Substitutions in a minibinder against a DUF4296 domain-containing protein

The starting design is a helical minibinder of 94 residues, modelled against a DUF4296 domain-containing protein from the Bacteroidota/Chlorobiota group.

Starting design: SRAEELEKEKEDFKDLSIDNVDEDTDEYVEENGIDSSDEDALEAAKDLLKKSLKFFFDIYELSGIESQEDIDKLKSEAKDFFARIREIVLEELQ

Target: MLRRLTQISLATSLAVSLALVGCSDGDVPDERLVATYADVILIRESMNDTLLVQHKVDSVLTAHSYVREDFEKDLRSMGTNPKLFKSFYDSVSVKLSLMRDTTSP

The predicted pose of the binder on its target:
């Protein structure tokens, strides 16, 4: 059922995607964004050296196939509305709890 | 050392902003007549505000601060972000 729109329109339906995001409200944040940011938090929690943290963050972004600019843009969009931010932060908090309970990240 | 000076100014502003949340919230609540008799809810609100600011600064660290203009923009946007989220978070106490 979902297949008919996602397969044909991926490359050429940027305007359709934008319209759907605007209409659908987007209450659930993207899981890749949540996971990537959770990894960033763990890095910052584990070390105090700002330059080392920056290098480790670059590695996390690469591991999740994120371009830094896109990651920043997606994060900024989460911070533009406090209700959206709360939903995102709650999702990150759940992910962090799962990662800390698991011996493998 | 220009990069070191900008990093220090960023870190000083971040620390000051987070350190001031408790007092700033108490003043805002008093000035706006917000019911703050539920101390547990007020403390939860303050905690959420601190976490929101830490998140905001995390975003800016990703951007890479290269100039004084970037610092000035950080300060302006942080104040605007905090004012918006403070209003909504504290409105939920009502």

Binder helix 2 supplies most of the interface. Its F55 sits among target Y37, L75, F85 and F88, while its L48 and S52 rest on target F85 and its K51 on target Y89. Binder D58 hydrogen bonds to target Y37 and, like binder E61, forms a salt bridge with target R44. Binder I59 lies against target L75 and R76. Binder L62 meets target F71 and makes a backbone hydrogen bond to target R68, and binder S63 hydrogen bonds to target E72. From binder helix 3, E77 pairs with target R76, I85 touches target F85, and I88 touches target P82.

All structures and changes in binding here are computed predictions, not measurements. Each mutant is built from and compared with the parent, the best design so far.

1. Entry for the variant with L to V at position 62. Predicted verdict: impaired binder. Binder L62 reaches target F71, whereas the valine mutant cannot be placed reliably on the target. The shorter side chain, branched next to the backbone, may fit this site less well.

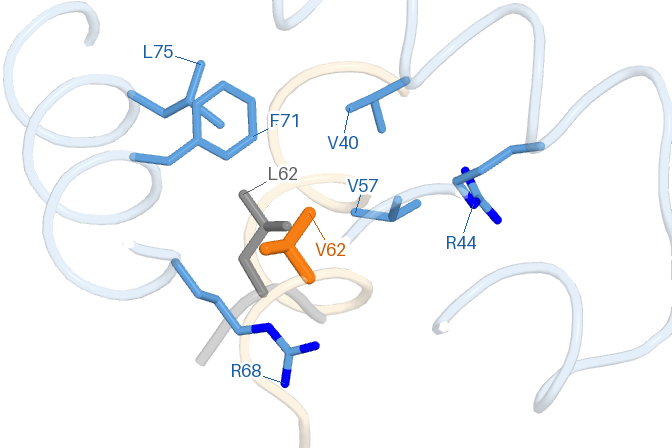
L to V at position 62, with the old side chain gray, the new one orange, and target residues including R68, F71 and L75 blue. Throughout, dashed lines are the polar contacts of just the one model drawn; the discussion ignores those that don't recur across predictions.

2. The sequence containing D to Q at position 58 and E to V at position 77 is predicted to bind more loosely. Both substitutions remove acids that pair with target arginines, R44 and R76 respectively. Lost charge pairing is a plausible cause, though the mutant's placement is too uncertain to inspect.

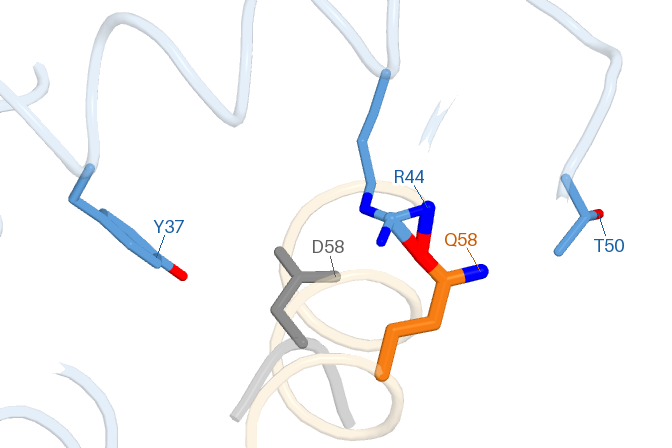
D to Q at position 58, with target Y37, R44 and T50.

3. Relative to the parent, K to R at position 73 gives a roughly equivalent binder in the prediction. Neither basic side chain holds a contact with the target. The binder shifts and its D58 stops packing against target R44, with no clear cost. The parent stays.

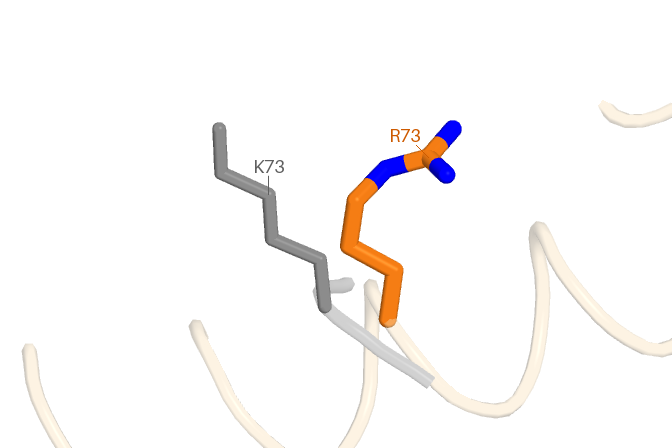
K to R at position 73, with no target residue near enough to draw.

4. F to M at position 55 with L to Q at position 62 is expected to lower affinity. No dependable complex emerges. The pair takes an aromatic ring out of the patch formed by target Y37, L75, F85 and F88 and puts a polar amide where leucine meets target F71. Either could be responsible.

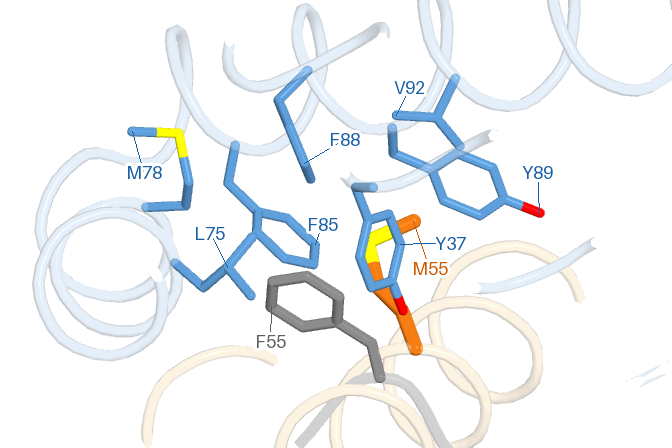
F to M at position 55, with target Y37, L75, F85 and F88.

5. Entry for the variant with F to Q at position 56 and I to L at position 88. Predicted verdict: improved binder. Binder position 56 has no lasting target contact in either form, and L88 rests on target P82 as isoleucine does. Binder F81 now meets target F85, so helix 3 may settle more favorably, but neither substitution can take sole credit. This mutant becomes the parent.

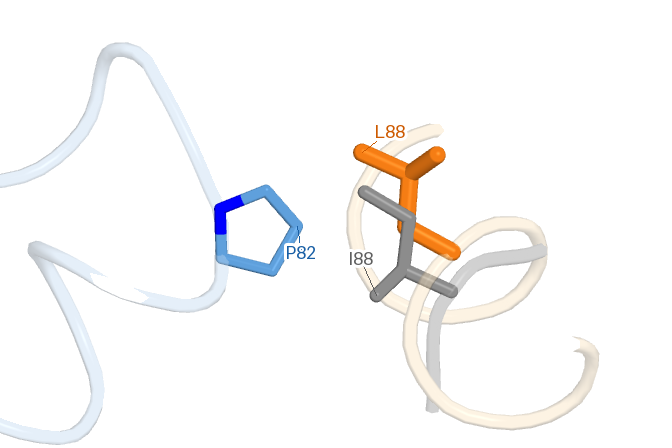
I to L at position 88, with target P82.

6. The sequence containing F to T at position 55 and I to Y at position 59 is predicted to bind far more loosely. Its position on the target is unresolved. Small, polar threonine probably cannot fill the aromatic patch that binder F55 occupies, and tyrosine may be too bulky where binder I59 meets target E72, L75 and R76.

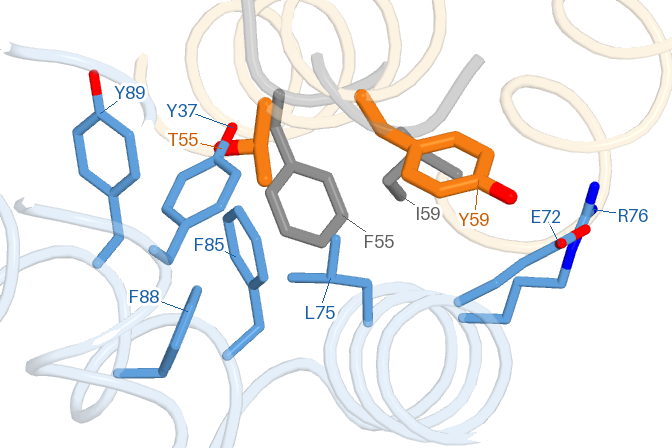
F to T at position 55 and I to Y at position 59, with target Y37, L75, R76 and F85.

7. Relative to the parent, I to Y at position 59 with V to T at position 89 makes a much poorer predicted binder. Binder Y59 keeps the isoleucine's neighbors and adds a hydrogen bond to target R76, while binder T89 gives up a glancing touch on target P82. Binder E61 and L62 lose their packing on target R44 and F71, respectively. The larger ring may gain its bond by disturbing the next turn of the helix.

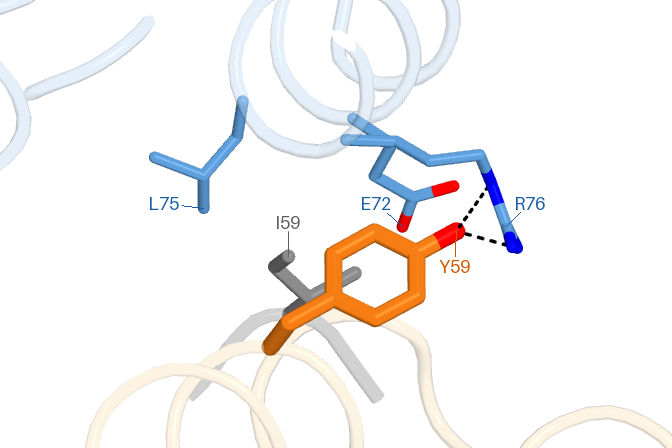
I to Y at position 59, with target E72, L75 and R76.

8. E to D at position 61 with L to V at position 62 is expected to lower affinity. Binder D61 keeps the salt bridge to target R44, and V62 touches target V57, R68 and F71 but no longer E72. Although some packing appears elsewhere, binder F81 leaves target F85 and binder K14 approaches the like charge of target R44. These changes may outweigh the gains.

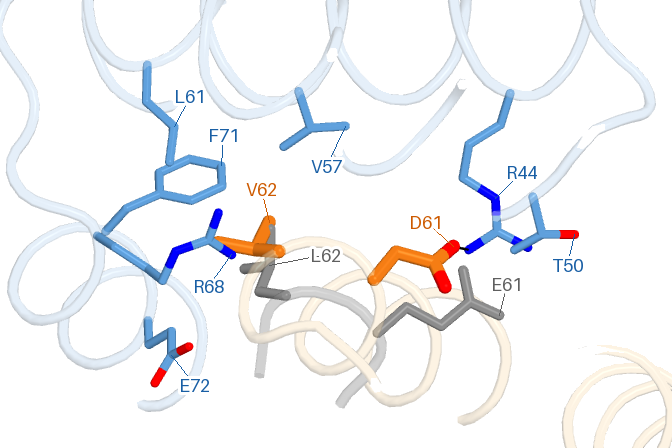
E to D at position 61 and L to V at position 62, with target R44, V57, R68 and F71.

9. Entry for the variant with L to Y at position 88. Predicted verdict: improved binder. Leucine touches only target P82, while tyrosine extends to target K83 and K86 as well. The ring probably offers a broader surface to the proline and the lysines' hydrocarbon stems, with a hydroxyl suited to their polar surroundings. Binder Y88 is carried forward.

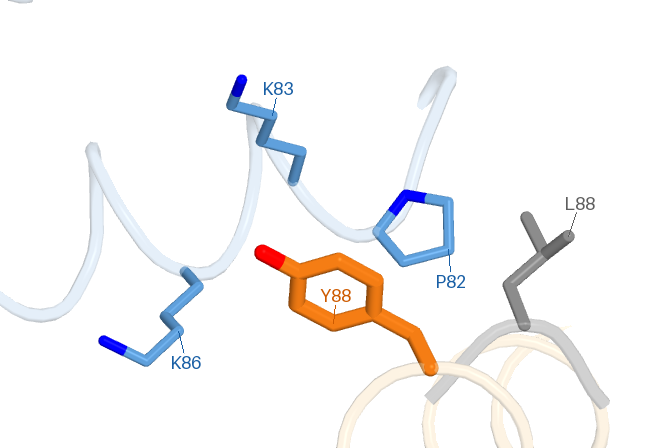
L to Y at position 88, with target P82, K83 and K86.

10. The sequence containing K to R at position 73 is predicted to bind more loosely than the new parent. Neither residue engages the target steadily, and the contacts do not explain the decline.

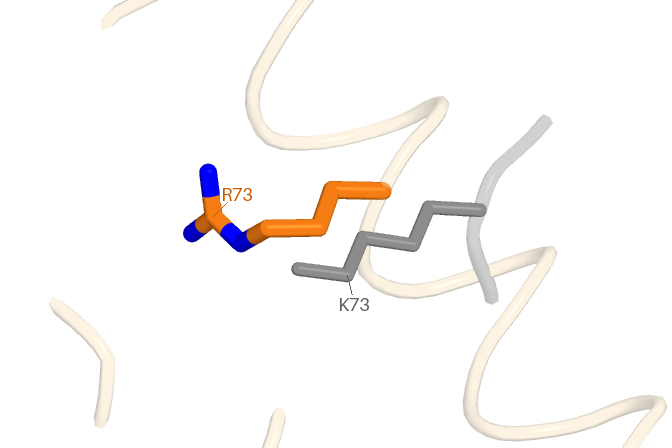
K to R at position 73, with no target residue within drawing range.

11. Relative to the parent, K to L at position 51 with I to E at position 59 makes a far poorer predicted binder. The parent's K51 lies on target Y89 and its I59 on target L75 and R76; the mutant has no trustworthy placement. A charge beside target L75 may be costly even with an arginine nearby, though the change at position 51 could also contribute.

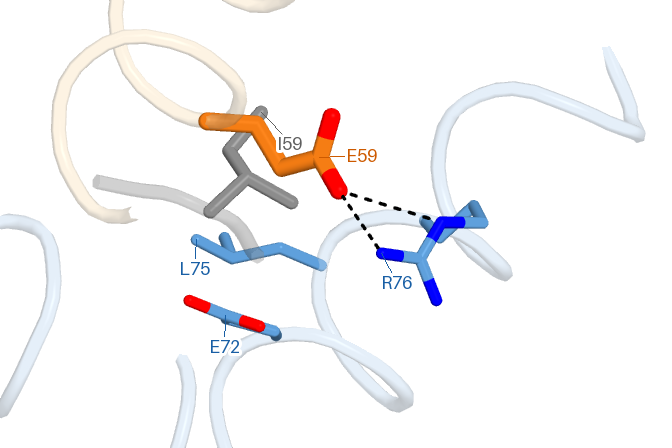
I to E at position 59, with target E72, L75 and R76.

12. L to I at position 62 is expected to lower affinity. Isoleucine retains the backbone hydrogen bond to target R68 and the contact with target F71, but packing on target E72 passes to binder S63. Since valine also fares worse here, the site seems to disfavor branching next to the backbone, which also suits helices less well.

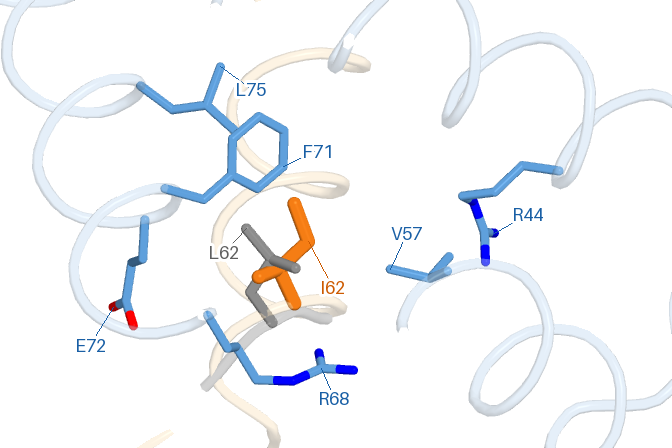
L to I at position 62, with target R68, F71 and E72.

13. Entry for the variant with Q to M at position 56 and D to E at position 80. Predicted verdict: improved binder. Neither position has a stable target contact before or after, so the interface offers no explanation. Glutamate generally favors helices more than aspartate, and methionine might pack within the binder, but both ideas are inference. Both substitutions enter the parent.

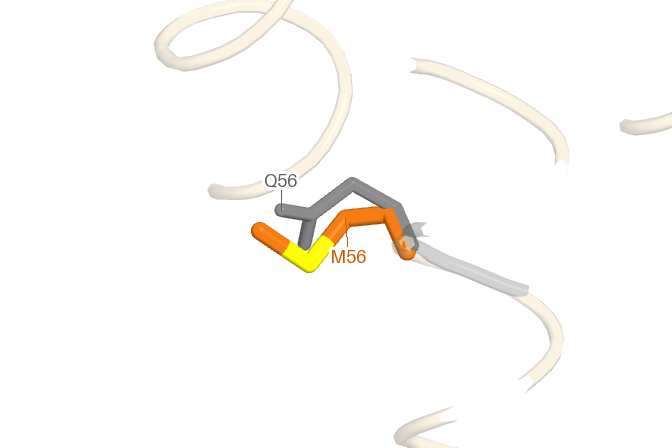
Q to M at position 56, with no target residue close enough to show.

14. The sequence containing E to Q at position 61 and E to V at position 77 is predicted to bind far more loosely. Binder Q61 only grazes target R44 and R68, and V77 has no consistent partner. The salt bridges from these positions to target R44 and R76 disappear, which suggests, as in mutant 2, that pairing these arginines matters.

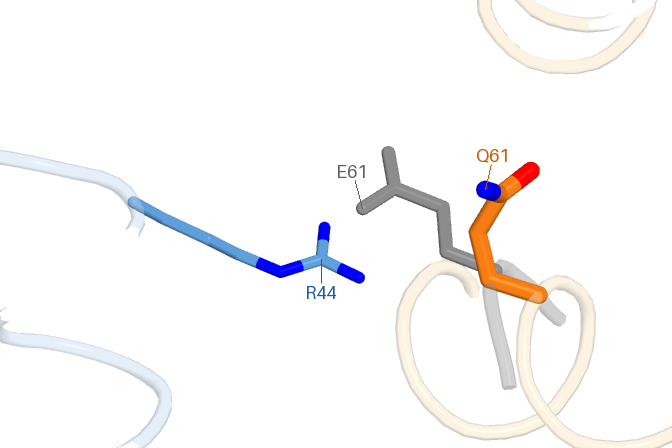
E to Q at position 61, with target R44.

15. Relative to the parent, D to K at position 58 with F to N at position 81 makes a much poorer predicted binder. Binder K58 lies against target Y37 and I41 but has neither the aspartate's hydrogen bond nor its salt bridge, and brings positive charge near target R44. Binder N81 touches target G79 and T80 but lets go of F85. Extra packing by binder F55 and L62 apparently does not compensate.

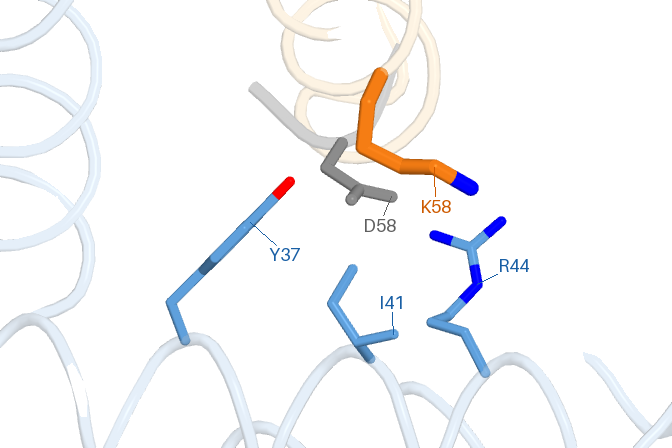
D to K at position 58, with target Y37, I41 and R44.

16. F to I at position 55 with F to H at position 81 is expected to lower affinity. Binder I55 keeps target Y37, L75 and F85 but falls short of F88. Binder H81 still meets target G79 and F85, with a more polar ring. Either substitution may weaken the hydrophobic packing.

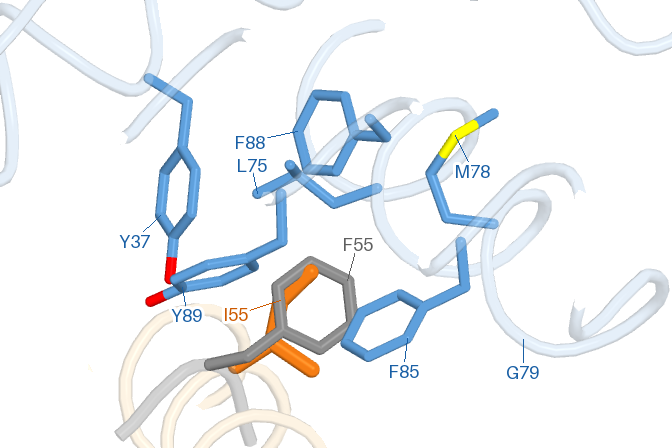
F to I at position 55, with target Y37, L75, F85 and F88.

17. Entry for the variant with I to Y at position 59 and F to N at position 81. Predicted verdict: severely impaired binder. Binder Y59 again hydrogen bonds to target R76, and N81 loses target F85. Binder D58, E61 and L62 stop packing on target Y37, R44 and F71, respectively. The resemblance to mutant 7 suggests that tyrosine unsettles this stretch of helix 2.

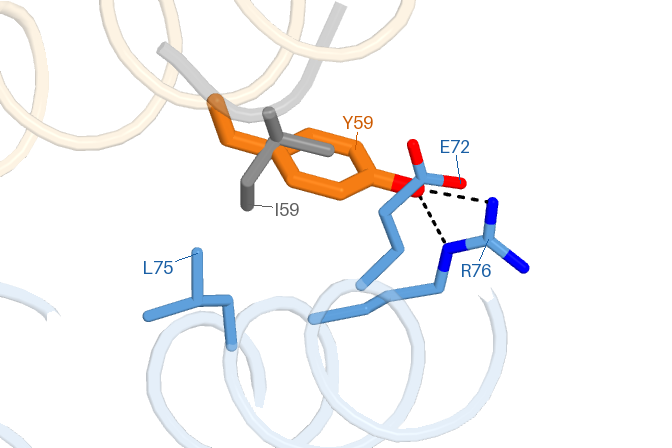
I to Y at position 59, with target E72, L75 and R76.

18. The sequence containing S to N at position 52 and D to T at position 58 is predicted to bind much more loosely. Binder T58 touches target Y37 but lacks the hydrogen bond to it and the salt bridge to target R44. Binder N52 stays on target F85 while binder F81 and I85 lose it, perhaps because the larger side chain crowds them.

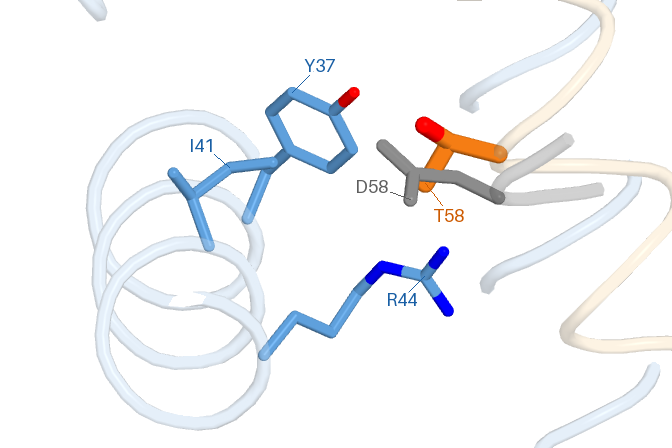
D to T at position 58, with target Y37, I41 and R44.

19. Relative to the parent, K to R at position 73 leaves predicted binding about the same. The position still makes no sustained target contact, and new packing of binder L62 on target R68 brings no clear benefit. The parent stays.

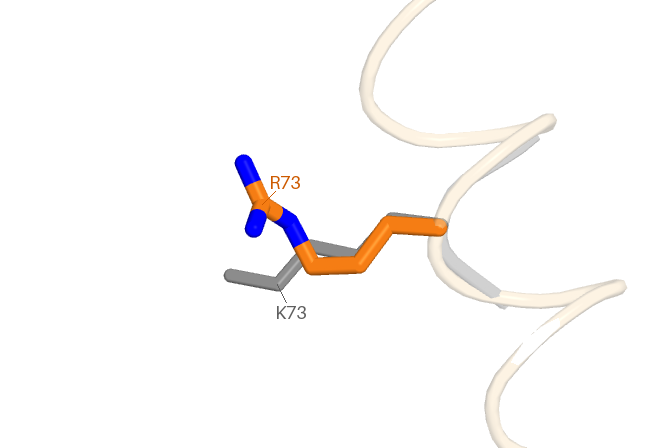
K to R at position 73, with no target residue near enough to appear.

The best design is mutant 13, predicted to bind far better than the start. It carries F to M at position 56, D to E at position 80 and I to Y at position 88, and its interface is modelled with confidence.

Final design: SRAEELEKEKEDFKDLSIDNVDEDTDEYVEENGIDSSDEDALEAAKDLLKKSLKFMFDIYELSGIESQEDIDKLKSEAKEFFARIREYVLEELQ

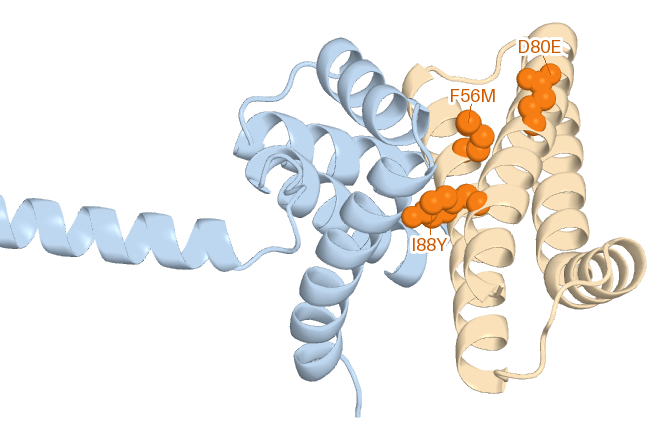
The final complex, with the target pale blue, the binder pale orange, and side chains that differ from the start as orange spheres.

The predictions favor a hydrophobic center flanked by acids. In the center they prefer phenylalanine at binder position 55, against target Y37, L75, F85 and F88, and at position 81, against target G79 and F85. Binder I59 covers target L75 and R76. Around these, binder D58 and E61 pair with target R44, D58 also hydrogen bonds to target Y37, and binder E77 pairs with target R76. These preferences come from paired substitutions, so their individual weights are uncertain.

Single substitutions support leucine over valine or isoleucine at binder position 62, and tyrosine over leucine at position 88, where the final design meets target P82 and K83. Binder M56 and E80 help as a pair without steady target contact, while arginine at position 73 offers no gain. The predictions argue against removing or reversing the interface acids, placing smaller or more polar side chains at positions 55 and 81, and putting tyrosine or glutamate at position 59, even when tyrosine adds a hydrogen bond.